Student: The target is a ribbon-helix-helix domain-containing protein from an unclassified Azospirillum: MKTNKIAIVFTLCETPMTVELEEEFWDGLQDVAACQNTDLATLVERLNCRRGAESLTSALRMFAISYYRSAAKAQESGAVLLRAN

The starting nanobody is: QVQLVESGGGLAQAGGSLRLSCAASGRGFSRYSMAWFRQPPGKEREFVAAGSSDMKVLYYADSVKGRFTISRDNAKNTVYLQMNSLKPEDTAVYYCAAREGRPTYRAEGYDYWGQGTQVTVSS

Structure prediction before any mutation:
Amino acid sequence: MKTNKIAIVFTLCETPMTVELEEEFWDGLQDVAACQNTDLATLVERLNCRRGAESLTSALRMFAISYYRSAAKAQESGAVLLRAN
Amino acid sequence: QVQLVESGGGLAQAGGSLRLSCAASGRGFSRYSMAWFRQPPGKEREFVAAGSSDMKVLYYADSVKGRFTISRDNAKNTVYLQMNSLKPEDTAVYYCAAREGRPTYRAEGYDYWGQGTQVTVSS
């Protein structure tokens, strides 16, 4: 069975931090980075700086979930418009 | 264009260690992301580990996290895979791969491949 989990080790300000997420979450975070004209490492560093007491993994997972929820709402609105009439 | 040659494979006992080397020749080694993939007997090739050209971003498959470490030596144009706590399921042909840009865990993203080195782990 193919694993769906990938661990990524980021070296942020000389501190290695390991994040393990499913491929689908990494794909979503990469999409967010592309939309913001940045890269995955920069996005992760930004979230790491703002996470407070929560783990980096938890912060990234919650951020990715927010992205998916926003994308789903946009598609739902688009689908309603396509069905008007 | 870059050419890749793996070495360091062989027979190990479970719990043992091996270090694989991947020597690169050709121009531009310092700008490539490097990865290791493996093909267990009778199975599809699977991702093992990858590192960005500056090694600030390292990818590991869940199955090898904490046991394997990817590293590189730009002076020798070589990438390494340190394999610790070996298990029989680590038995495979290990391939080195290279691409420009950021690393990926998908084999289709890599342009240059070595010929592979056999690793066999006995119980």

Tutor: Every structure and binding effect here is a computed prediction, not a measurement.

Student: Numbering sequentially along each chain, the first candidate changes the binder's CDR3: arginine 102 to asparagine and arginine 106 to histidine. The start has no reliable pose, so their contacts are unknown. Better, worse or a tie?

Tutor: Far better, as predicted, and it becomes the current lead. Asn102 grazes the target's loop residue Asp39, and His106 hydrogen-bonds to Asp27 on a helix. Shorter polar side chains may fit here despite the acidic neighbors, but neither mutation can take sole credit.

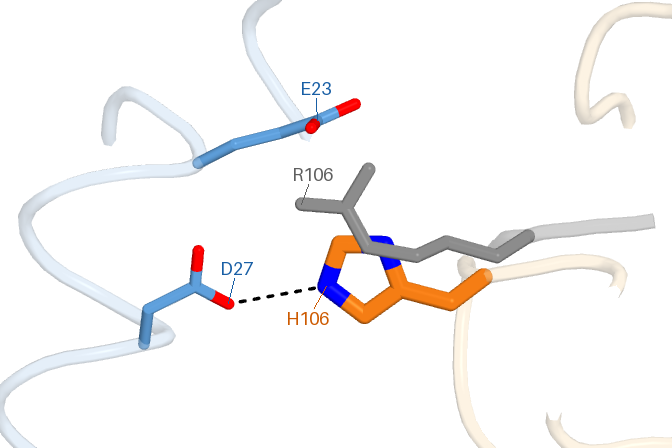
Arginine 106 to histidine beside Glu23 and Asp27, with the old side chain gray, the new one orange and target residues blue. Dashes in these pictures mark polar contacts in a single prediction; only those that persist from model to model count as bonds in the text.

Student: Next come tyrosine 59 to phenylalanine and tyrosine 105 to glutamine. Tyr59, in CDR2, rests on the target's Ile6 and Ile8. Tyr105, in CDR3, lies against Ile6, Glu23, Trp26 and Asp27, hydrogen-bonding to Asp27's side chain and the backbone of Glu23 and Asp27. Is the predicted association less stable?

Tutor: Yes, much less, with no dependable pose. Losing the ring at 105 is a plausible cause, though the mutations are not separated.

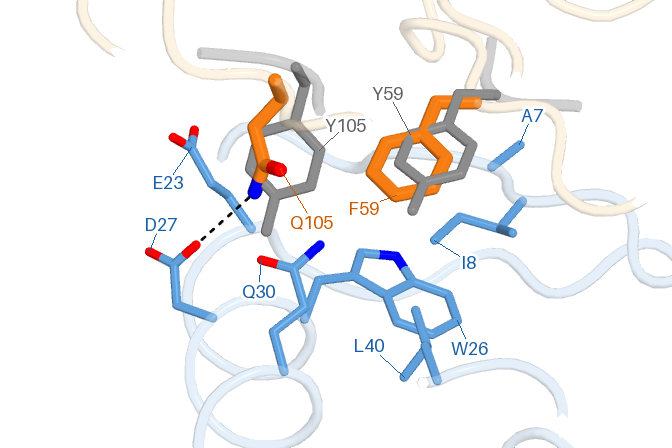
Tyrosine 105 to glutamine and tyrosine 59 to phenylalanine, with the target's Ile8, Glu23, Trp26 and Asp27.

Student: Is predicted binding diminished by tyrosine 59 to leucine, at that contact with Ile6 and Ile8?

Tutor: No, it is about the same, and the current lead stays. Leucine covers both isoleucines, and the binder's Lys56 gains packing against the target's Thr11. A sizeable hydrophobic side chain apparently suffices at 59.

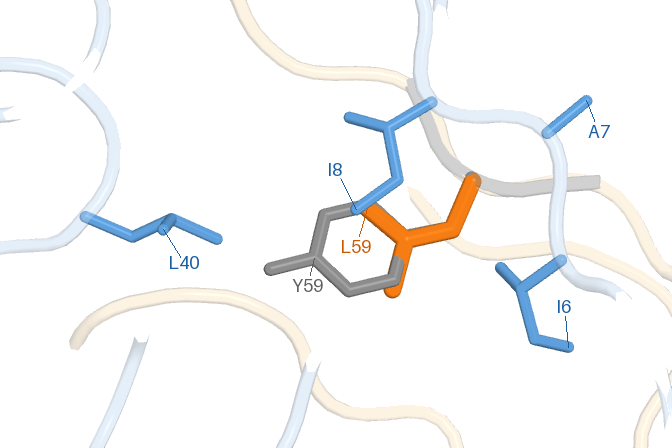
Tyrosine 59 to leucine beside the target's Ile6 and Ile8.

Student: How would you tag lysine 56 to arginine? This CDR2 residue makes a backbone hydrogen bond with the target's Thr11.

Tutor: Worse, in the prediction. The backbone bond and positive charge both remain, so the contacts don't explain the drop.

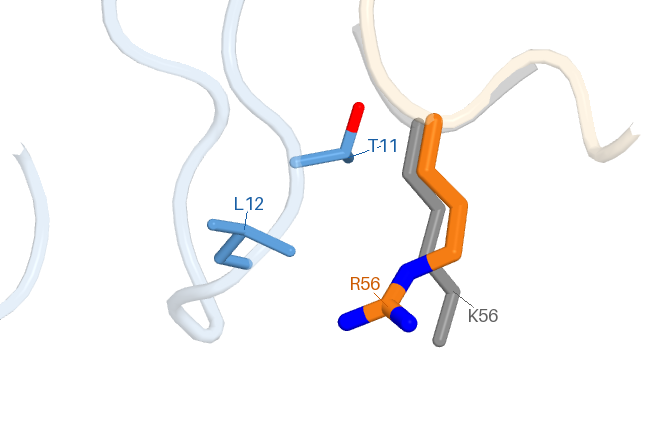
Lysine 56 to arginine near the target's Thr11 and Leu12.

Student: Take tyrosine 59 to threonine with tyrosine 105 to phenylalanine, altering the contacts with the target's isoleucines and helix. Is the modelled complex less stable?

Tutor: Yes, far less, and its placement becomes uncertain. Threonine may be too small to cover the isoleucines, and phenylalanine lacks tyrosine's hydroxyl; this pair alone cannot tell us which matters.

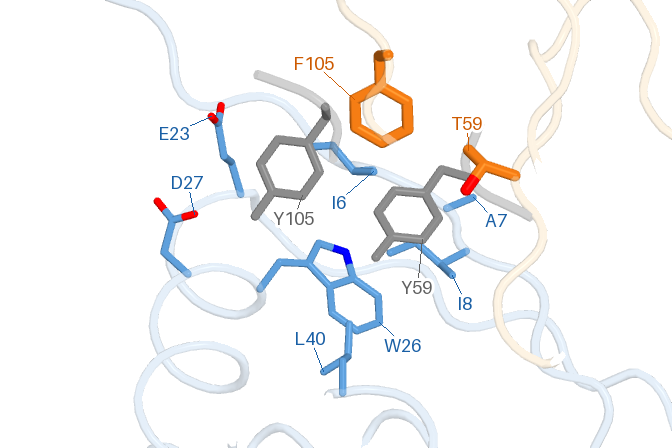
Tyrosine 105 to phenylalanine and tyrosine 59 to threonine, with the target's Ile6, Ile8, Trp26 and Asp27.

Student: What about lysine 56 to arginine plus leucine 58 to isoleucine? These CDR2 residues pair through their backbones with the target's Thr11 and Val9, respectively. Is binding diminished?

Tutor: Yes, predicted binding falls sharply, leaving no trustworthy pose. Arg56 alone costs less, so isoleucine probably adds harm, perhaps by branching close to the paired backbone.

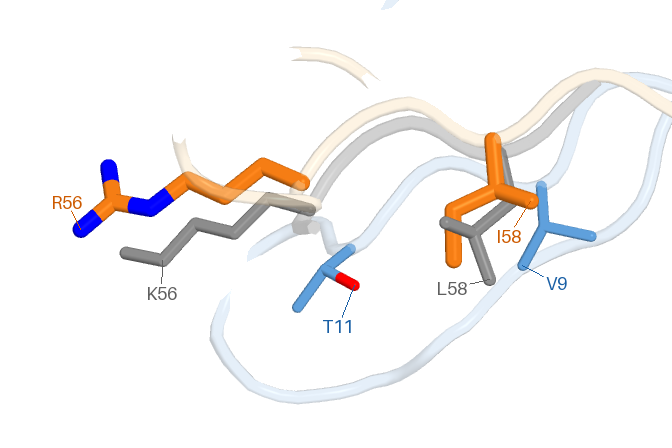
Lysine 56 to arginine and leucine 58 to isoleucine beside the target's Val9 and Thr11.

Student: Now tyrosine 59 to threonine, over Ile6 and Ile8, with asparagine 102 to arginine, where the binder just brushes Asp39. Which tag?

Tutor: Far worse, with no settled position in the prediction. Arginine could in principle pair with Asp39, but any such benefit fails to rescue this combination. Both Thr59 candidates fare badly, making that residue a suspect.

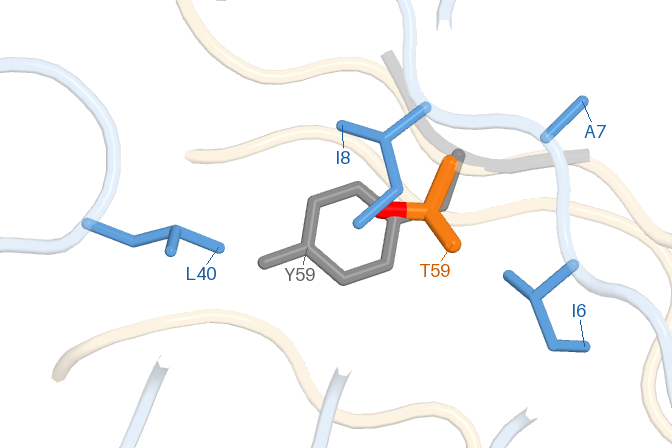
Tyrosine 59 to threonine near the target's Ile6, Ile8 and Leu40.

Student: Does tyrosine 105 to phenylalanine alone destabilize the association? The tyrosine contacts Ile6 and Trp26 and hydrogen-bonds with Glu23 and Asp27.

Tutor: No, the predicted association becomes much more stable, and this is now the current lead. Phe105 touches the same four target residues without the hydrogen bonds. The site seems to reward a nonpolar ring, perhaps because the hydroxyl's bonds don't repay the cost of shedding water. This also implicates Thr59 in the earlier pairing with Phe105.

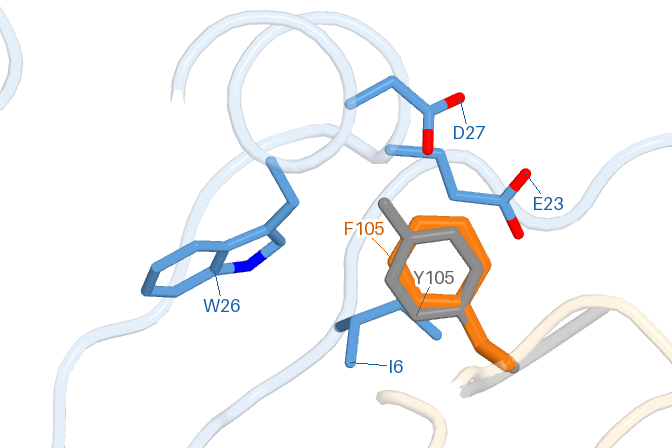
Tyrosine 105 to phenylalanine among the target's Ile6, Glu23, Trp26 and Asp27.

Student: From that lead, consider lysine 56 to leucine and tyrosine 59 to serine. Lys56 both packs against Thr11 and bonds to its backbone; Tyr59 covers the isoleucines. Is predicted binding diminished?

Tutor: Yes, greatly, and no convincing pose remains. Small, polar serine probably leaves the isoleucines uncovered, though leucine's share is unknown.

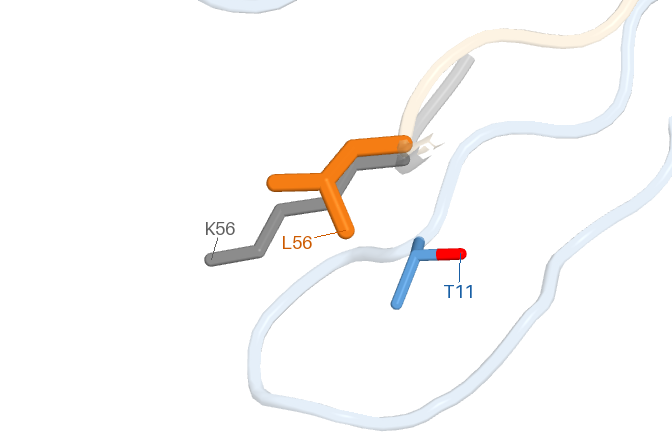
Lysine 56 to leucine beside the target's Thr11.

Student: How do you tag phenylalanine 105 to threonine, where the ring meets Ile6, Glu23, Trp26 and Asp27?

Tutor: Far worse by prediction, with the binder's position unresolved. Threonine is probably too short to bridge the target's strand and helix.

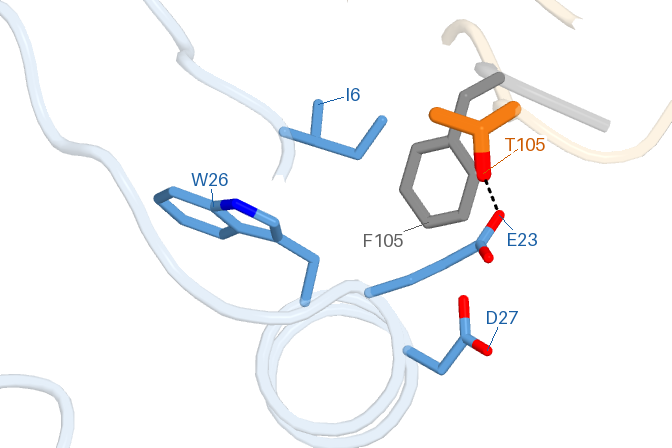
Phenylalanine 105 to threonine with the target's Ile6, Glu23, Trp26 and Asp27.

Student: Does phenylalanine 105 to glutamine, at the same patch, make the complex less stable?

Tutor: Yes, the modelled complex is far less stable and lacks a reliable pose. Glutamine has more reach, but its flexible, polar side chain seems a poor substitute for a ring against Ile6 and Trp26.

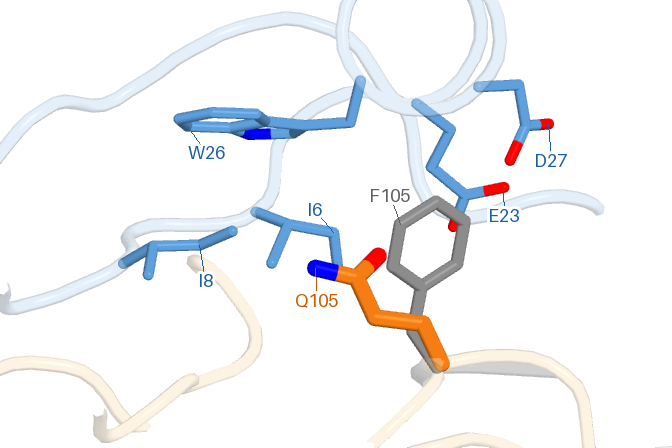
Phenylalanine 105 to glutamine, overlaid on the earlier design's pose, near the target's Ile6, Glu23, Trp26 and Asp27.

Student: Next are leucine 58 to threonine and asparagine 102 to lysine. Leu58 pairs with Val9's backbone, and Asn102 now hydrogen-bonds to Asp39. Is binding diminished?

Tutor: Yes, heavily, according to the prediction, which finds no clear placement. Lysine may disrupt the short polar contact, or threonine may disturb the strand pairing; either could be responsible.

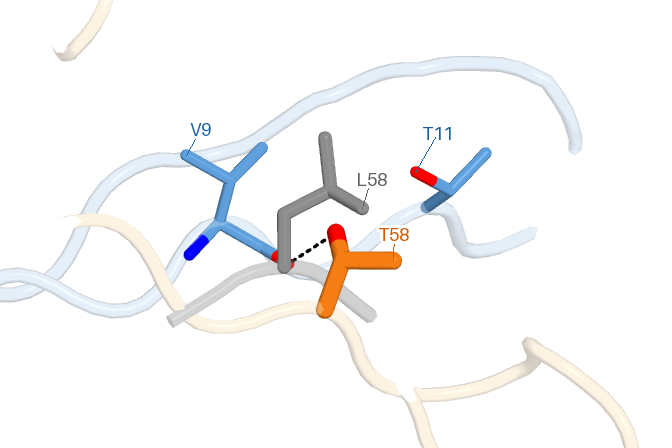
Leucine 58 to threonine near the target's Val9 and Thr11.

Student: Better, worse or a tie for phenylalanine 105 to valine, against Ile6 and the helix bearing Trp26?

Tutor: It is predicted to be far worse, without a credible pose. Valine is nonpolar but small, which suggests that hydrophobicity alone is not enough.

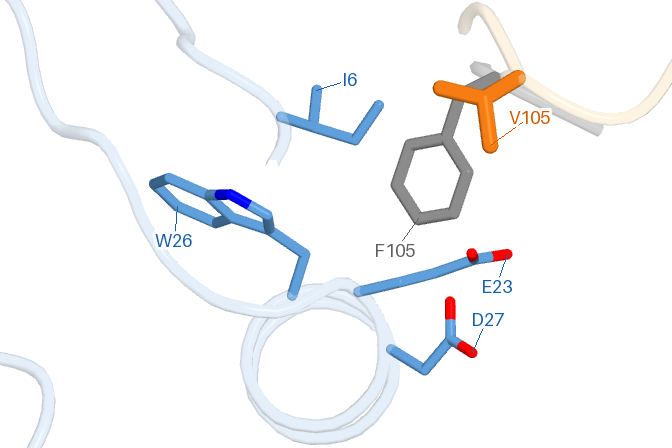
Phenylalanine 105 to valine among the target's Ile6, Glu23, Trp26 and Asp27.

Student: Is association less stable with leucine 58 to histidine and tyrosine 59 to phenylalanine? The originals contact Val9's backbone and the two isoleucines, respectively.

Tutor: Yes, far less in the prediction, and the pose is uncertain. Since leucine is tolerated at 59, I suspect His58, but phenylalanine is untested there on its own.

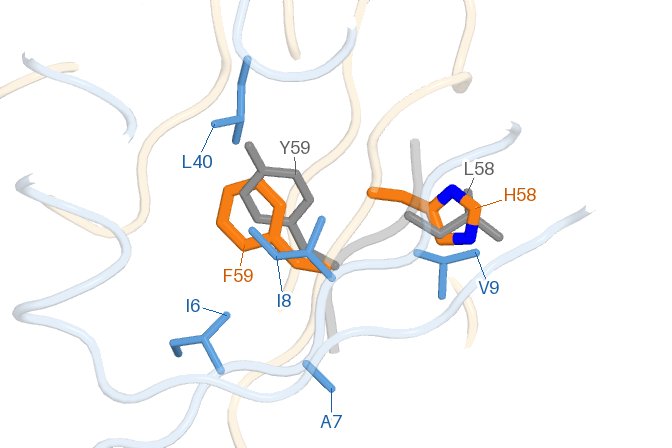
Tyrosine 59 to phenylalanine and leucine 58 to histidine, with the target's Ile6, Ile8 and Val9.

Student: And leucine 58 to alanine with tyrosine 59 to phenylalanine, along that same target strand? Is binding diminished?

Tutor: Yes, predicted binding drops steeply, with no firm placement. Alanine can still make backbone bonds, so leucine's side chain may help support the pairing. Phe59 remains a possible cause too.

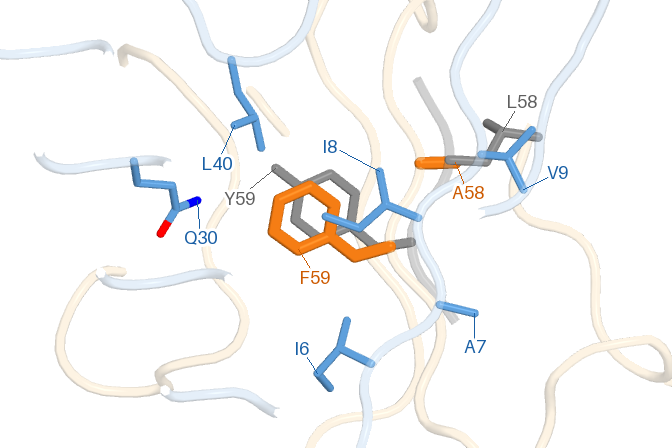
Tyrosine 59 to phenylalanine and leucine 58 to alanine, with the target's Ile6, Ile8 and Val9.

Student: Which tag fits phenylalanine 105 to aspartate, replacing the ring beside Ile6, Glu23, Trp26 and Asp27?

Tutor: Far worse, as computed, with no dependable pose. Aspartate likely gives up the packing while bringing negative charge close to two acidic target residues.

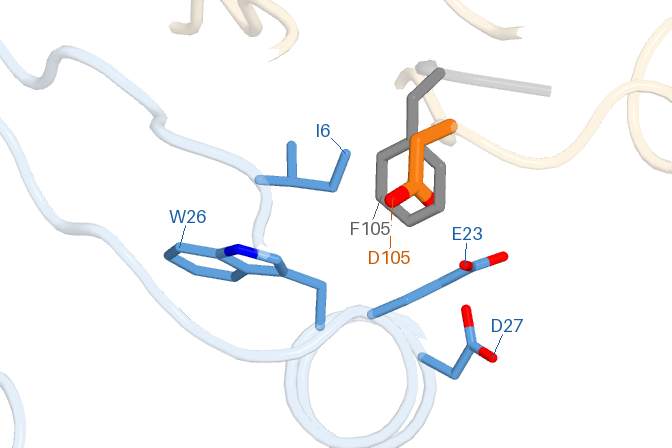
Phenylalanine 105 to aspartate with the target's Ile6, Glu23, Trp26 and Asp27.

Student: Take leucine 58 to asparagine, opposite Val9, and phenylalanine 105 to leucine, against Ile6 and the helix. Is the association less stable?

Tutor: Yes, it is predicted to be much less stable, and the binder cannot be placed reliably. Leucine may lack the ring's flat surface, or asparagine may weaken the strand; their effects are not separated.

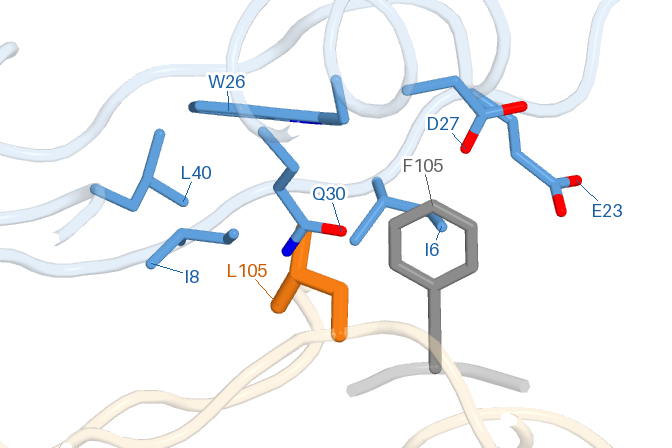
Phenylalanine 105 to leucine near the target's Ile6, Glu23, Trp26 and Asp27.

Student: Which design comes out best overall?

Tutor: The one carrying arginine 102 to asparagine, arginine 106 to histidine and tyrosine 105 to phenylalanine. Its predicted interface is confident and far better than the start's: QVQLVESGGGLAQAGGSLRLSCAASGRGFSRYSMAWFRQPPGKEREFVAAGSSDMKVLYYADSVKGRFTISRDNAKNTVYLQMNSLKPEDTAVYYCAAREGNPTFHAEGYDYWGQGTQVTVSS

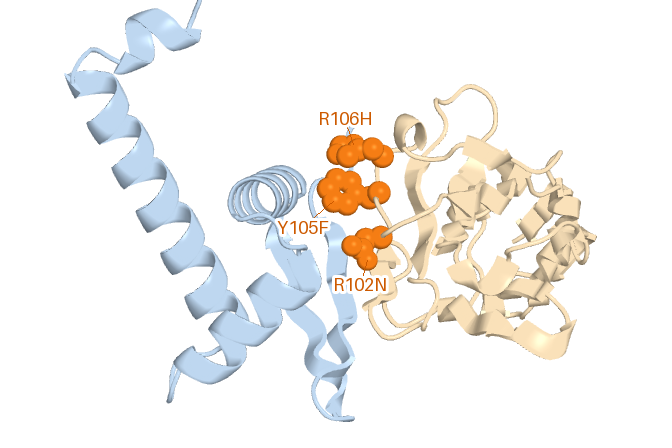
The final complex, with the target pale blue, the binder pale orange and side chains that differ from the start as orange spheres.

Student: So what does this target want from a binder?

Tutor: The predictions favor backbone pairing along its strand: binder Lys56, Leu58, Tyr60 and Asp62 bond to target Thr11, Val9, Ala7 and Lys5, respectively. Around these, binder Phe47 and Val57 rest on target Ile6 and Phe10, and binder Lys65 forms a salt bridge with target Glu20, although Asp62 brings a like charge nearby.

On the binder, they favor lysine over arginine at 56, a large hydrophobic residue such as tyrosine or leucine at 59, and keeping leucine at 58, though that position only changes alongside others. The clearest preference is phenylalanine at 105, spanning the target's Ile6 and its helix at Glu23, Trp26 and Asp27. Asn102 and His106, favored as a pair, supply hydrogen bonds to the target's Asp39 and Asp27.

They disfavor small, polar or acidic replacements at 105 and probably small polar ones at 59. Nor do they support adding lysine or arginine at 102 simply because the target is acidic there.